User: How does a binder grip a surface where leucine and methionine side chains lie among acids, amides and exposed backbone? My target is the stem 31 kDa glycoprotein of soybean, Glycine max.

Target sequence: ERSSEVKCASFRLAVEAHNIRAFKTIPEECVEPTKDYINGEQFRSDSKTVNQQAFFYASEREVHHNDIFIFGIDNTVLSNIPYYEKHGYGVEEFNETLYDEWVNKGDAPALPETLKNYNKLLSLGFKIVFLSGRYLDKMAVTEANLKKAGFHTWEQLILKDPHLITPNALSYKSAMRENLLRQGYRIVGIIGDQWSDLLGDHRGESRTFKLPNPMYYIE

Starting minibinder: SEVVDRLLEAVLKAKTDEEAYEKIDEIAEEEGLDEEGDGISGEEKIEKLKDFVKDIRKEAKKEGYERLSENPDYVANLKIFLFYDFVLN

Model: It must cover the greasy groups while leaving polar ones a partner or access to water. The structures and binding effects here are all computed, not measured, and may be mistaken.

User: The first mutant changes the binder's glutamate 59 to arginine, asparagine 71 to tyrosine and phenylalanine 81 to histidine. Is predicted binding tightened or loosened?

Model: Seemingly neither. Arg59 rests against target Asp137 as the glutamate does. Tyr71 keeps the hydrogen bond to target Glu143 and adds contact with Met139, while His81 hydrogen-bonds to target Asp161, which the phenylalanine only grazes. The additions bring no net benefit, so the start remains the working design.

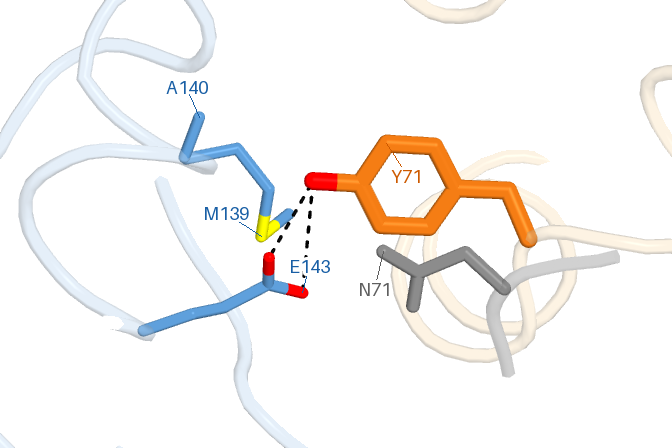
Asparagine 71 to tyrosine, with the old side chain gray, the new one orange, and target Met139, Ala140 and Glu143 blue. In every panel, a dashed line is a polar contact in that particular model; a bond that most other predictions lack is treated as absent in the text.

User: What is the expected affinity change for aspartate 73 to tyrosine?

Model: A large decrease. Asp73, on binder helix 4, nestles among target Met139, Glu143, Trp154 and Leu157, hydrogen-bonding to Trp154. With tyrosine, no reliable bound arrangement emerges. The ring is probably too bulky, even though it removes a negative charge beside Glu143.

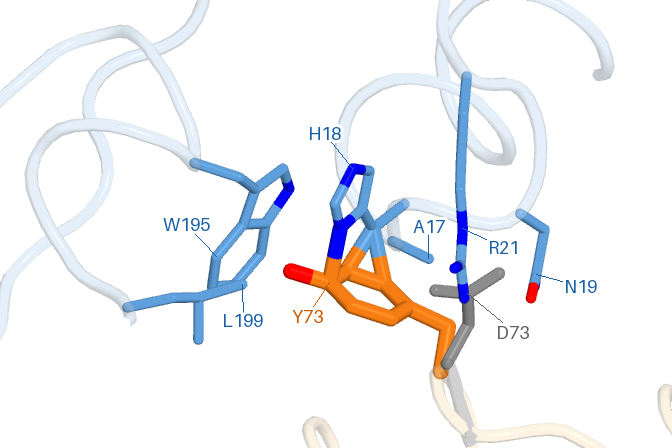
Aspartate 73 to tyrosine, the old binder overlaid on the new pose, near target His18, Arg21 and Trp195.

User: Is glutamate 63 to alanine neutral for binding?

Model: No, the prediction is that it's probably detrimental. Glu63, on binder helix 3, lies against target Ala140, which alanine hardly reaches. Binder Asp73 also loses some packing, and new contacts from Asp55 and Ile56 apparently fail to compensate.

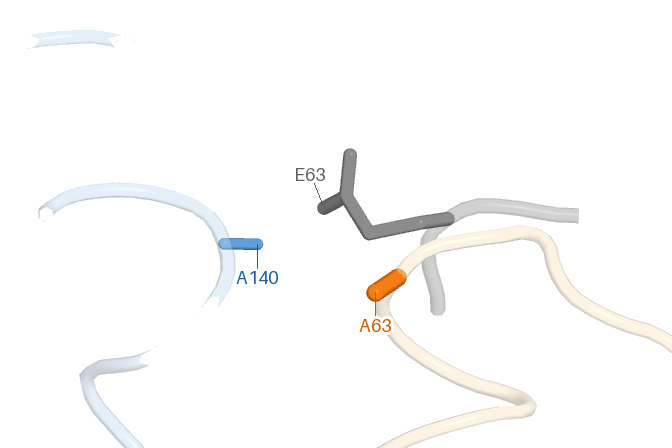
Glutamate 63 to alanine, beside target Ala140.

User: With glutamate 59 to asparagine, alanine 76 to methionine and isoleucine 80 to tyrosine, does binding tighten or loosen?

Model: It loosens sharply in the prediction, leaving no trustworthy pose. In the working design, Glu59 meets target Asp137, Ala76 meets Gln156, and Ile80 fits against Ile158, Met176 and Asn179. Two larger side chains on helix 4 may crowd the interface, but no single edit can be blamed.

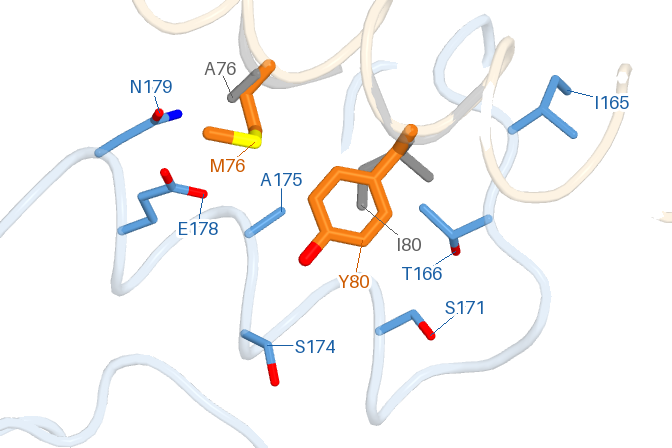
Isoleucine 80 to tyrosine and alanine 76 to methionine, the old binder overlaid on the new pose, near target Ile165, Ala175 and Asn179.

User: How is affinity expected to change with asparagine 77 to isoleucine?

Model: It falls steeply. Asn77, on binder helix 4, touches target Leu136 and hydrogen-bonds to the backbone of Leu157 and Leu159. Isoleucine's side chain cannot make those bonds, which may be why the mutant has no convincing placement.

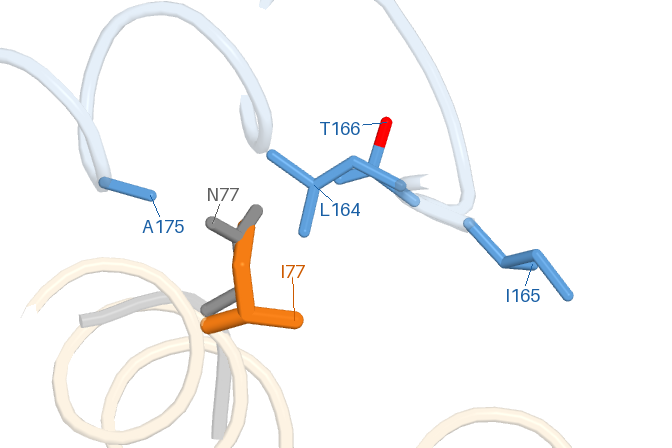
Asparagine 77 to isoleucine, the old binder overlaid on the new pose, near target Leu164, Ile165 and Ala175.

User: Is glutamate 59 to tyrosine a neutral change?

Model: No, it's predicted to be detrimental. From helix 3, the ring keeps contact with target Asp137 and adds Leu136. Binder Asp55 gains a hydrogen bond to target His163 but approaches the like-charged Asp161. Repulsion might contribute, though the contacts don't clearly explain the loss.

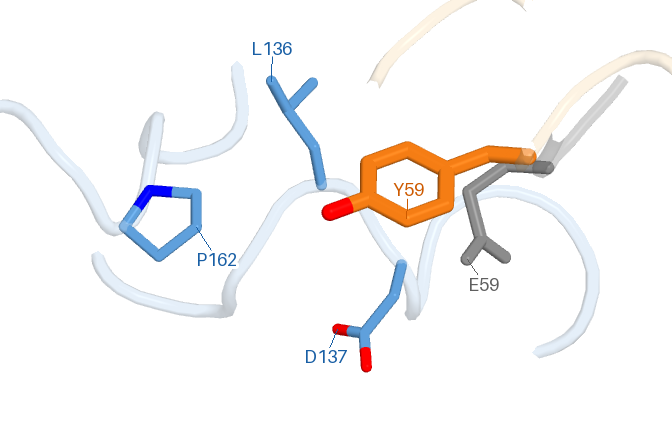
Glutamate 59 to tyrosine, beside target Leu136, Asp137 and Pro162.

User: Do glutamate 59 to lysine, tyrosine 84 to serine and aspartate 85 to arginine together tighten or loosen modelled binding?

Model: They loosen it greatly, by the look of it, and the pose becomes uncertain. Positive charges might seem suited to target Asp137 and Asp161, near binder positions 59 and 85, but the mutant also gives up the ring covering target Leu164 and Ala175. These effects cannot be separated.

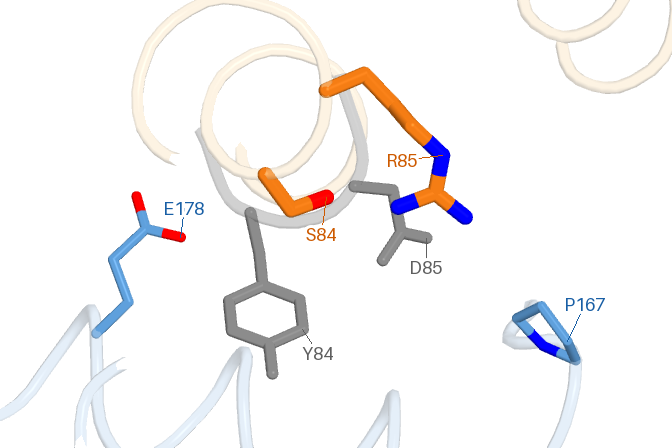
Tyrosine 84 to serine and aspartate 85 to arginine, the old binder overlaid on the new pose, near target Pro167 and Glu178.

User: What affinity change is expected from phenylalanine 52 to threonine?

Model: A large decrease. Phe52, on binder helix 3, lies against target Leu136 and Asp161. Small, polar threonine presumably cannot replace that broad surface, and no dependable complex results.

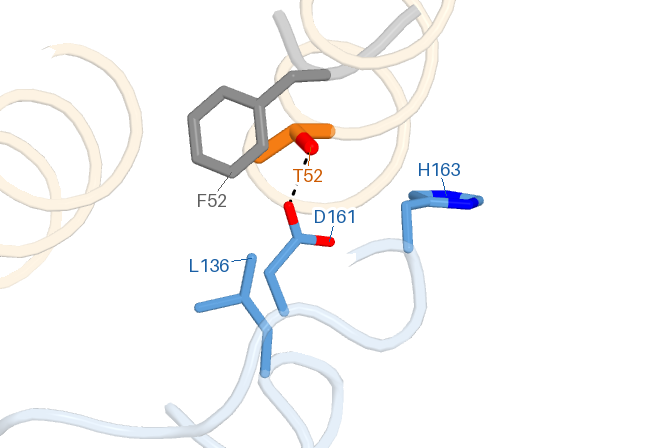
Phenylalanine 52 to threonine, with target Leu136, Asp161 and His163.

User: Is it neutral to combine glutamate 59 to tyrosine, glutamate 63 to alanine and phenylalanine 83 to tyrosine?

Model: No, it's predicted to be strongly beneficial, and this mutant becomes the working design. Tyr59 adds target Leu136 to its Asp137 contact, Ala63 largely releases Ala140, and Tyr83, like the phenylalanine, only brushes Asn179. Elsewhere, the backbone of binder Ile80 hydrogen-bonds to target Asn179, binder Leu88 meets Glu178 and Arg182, and binder Asp85 no longer sits close to Asp161.

The first two edits look unfavorable singly, and the third is never tested alone. Together they may seat helix 4 better.

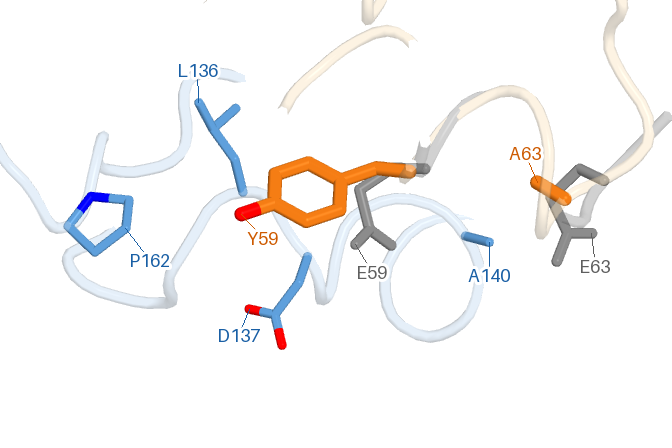
Glutamate 59 to tyrosine and glutamate 63 to alanine, with target Leu136, Asp137 and Ala140.

User: From there, is binding tighter or looser with tyrosine 59 to glutamine, tyrosine 74 to leucine and asparagine 77 to isoleucine?

Model: Far looser, as modelled, with no credible docking. The edits remove the rings lying against target Leu136, Asp137 and Met139, along with the amide that bonds to the target backbone. Losing binder Asn77 could suffice, given its earlier result, but the other edits may contribute.

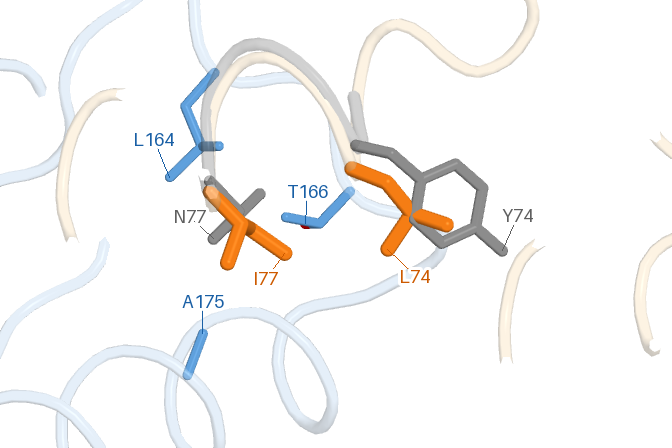
Asparagine 77 to isoleucine and tyrosine 74 to leucine, the old binder overlaid on the new pose, near target Leu164, Thr166 and Ala175.

User: What is the expected affinity change for tyrosine 84 to tryptophan?

Model: None to speak of, so tyrosine stays. The larger ring on helix 4 keeps target Leu164 and Ala175 and adds Met176. Any gain may be offset as binder Asp55 and Asp85 approach target Asp161 and binder Leu88 leaves Glu178.

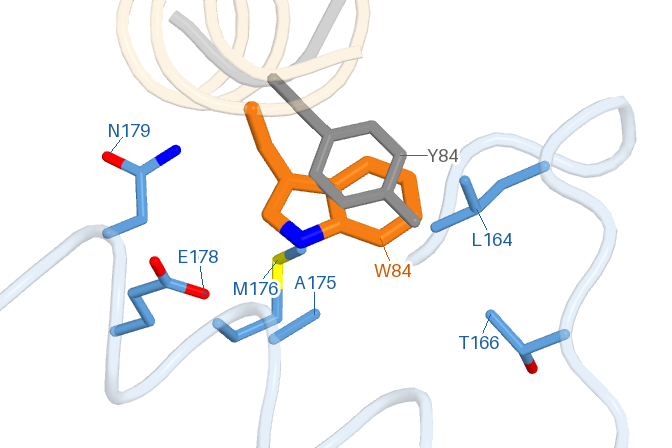
Tyrosine 84 to tryptophan, with target Leu164, Ala175 and Met176.

User: Are asparagine 71 to serine, aspartate 73 to serine and isoleucine 80 to asparagine neutral together?

Model: Yes, neutral in the prediction, and the working design stands. In the binder's loop, Ser71 loses the hydrogen bond to target Glu143. Ser73 makes one instead and keeps Met139, but gives up Trp154 and Leu157. Binder Asn80 trades greasy contacts for hydrogen bonds to target Gln156 and Gln183. Gains and losses may cancel.

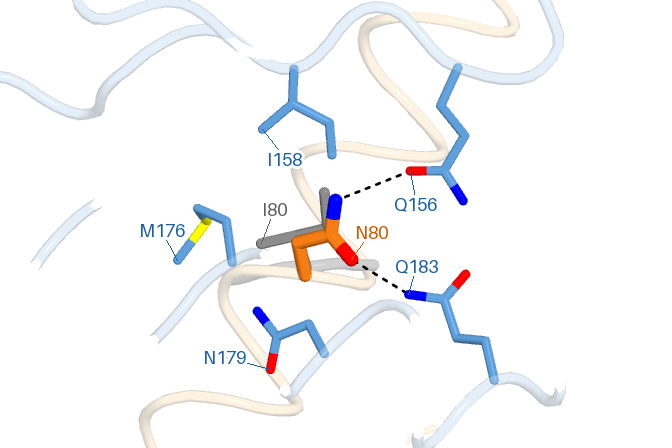
Isoleucine 80 to asparagine within the triple mutant, with target Gln156, Asn179 and Gln183.

User: With isoleucine 80 to asparagine alone, is computed binding tightened or loosened?

Model: Slightly tightened, by the look of it, and the edit joins the working design. Packing against target Ile158, Met176 and Asn179 gives way to hydrogen bonds with Gln156 and Gln183, while the backbone bond to Asn179 persists. A compact amide seems to suit those glutamines, and the two serines together apparently mask this small gain.

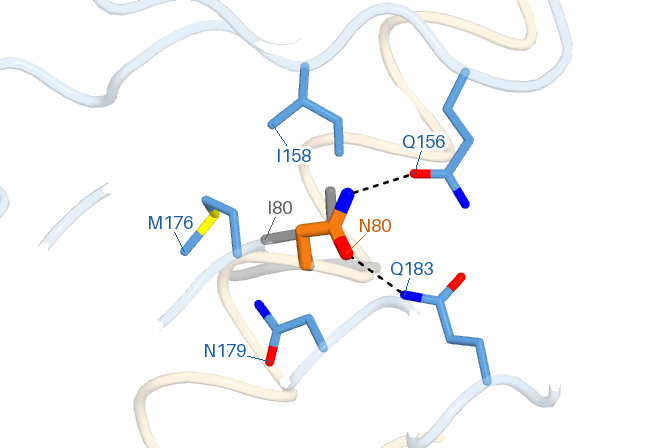
Isoleucine 80 to asparagine, with target Gln156, Ile158, Met176 and Gln183.

User: What is expected of affinity on changing asparagine 80 to histidine?

Model: A decrease, so asparagine stays. Histidine keeps the bonds to both target glutamines, adds one to Asn179, and presses against Ile158, Met176 and Leu180. The richer contacts don't explain the decline, though burying a polar ring may carry a cost.

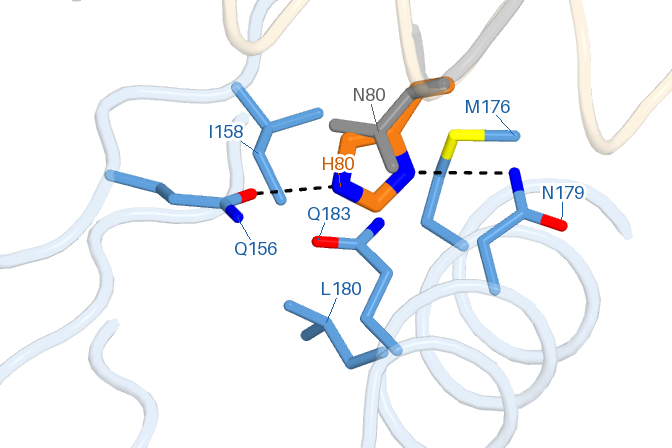
Asparagine 80 to histidine, with target Gln156, Asn179, Leu180 and Gln183.

User: Is tyrosine 84 to leucine neutral as far as binding goes?

Model: No, it's predicted to be beneficial, and it is carried forward. Leucine keeps contact with target Leu164 and loses Ala175. It may fit Leu164 more comfortably than either aromatic ring, although the contacts alone don't establish why.

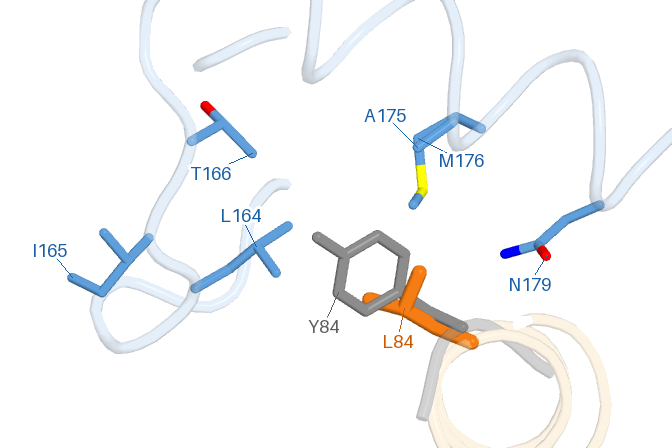
Tyrosine 84 to leucine, with target Leu164, Ala175 and Met176.

User: Which design comes out best overall?

Model: This last one, predicted to bind far better than the start. It carries glutamate 59 to tyrosine, glutamate 63 to alanine, isoleucine 80 to asparagine, phenylalanine 83 to tyrosine and tyrosine 84 to leucine.

Final sequence: SEVVDRLLEAVLKAKTDEEAYEKIDEIAEEEGLDEEGDGISGEEKIEKLKDFVKDIRKYAKKAGYERLSENPDYVANLKNFLYLDFVLN

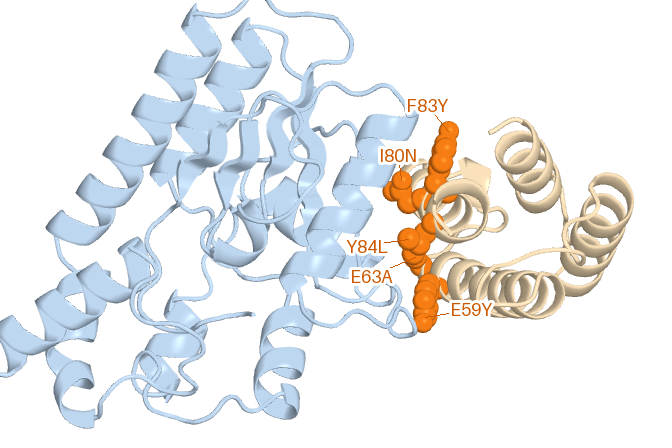
The final complex, with the target pale blue, the binder pale orange and side chains that differ from the start as orange spheres.

User: So what does this target want from a binder?

Model: The predictions favor an interface carried by binder helices 3 and 4. It needs a broad hydrophobic side chain at 52 against target Leu136, a small polar one at 73 near target Met139 and Trp154, and asparagine at 77 to bond with the target backbone. Asparagine has a slight edge at 80, between the target's glutamines, and leucine is preferred at 84, against target Leu164. Binder Tyr59, Ala63 and Tyr83 are favored as a set, and in the final model Tyr83, Val87 and Leu88 gather around target Arg182.

The predictions argue against threonine at 52, a bulky ring at 73, removing the amide at 77, histidine at 80, and tyrosine at 59 on its own. Extra contacts alone are a poor reason to choose a larger side chain here.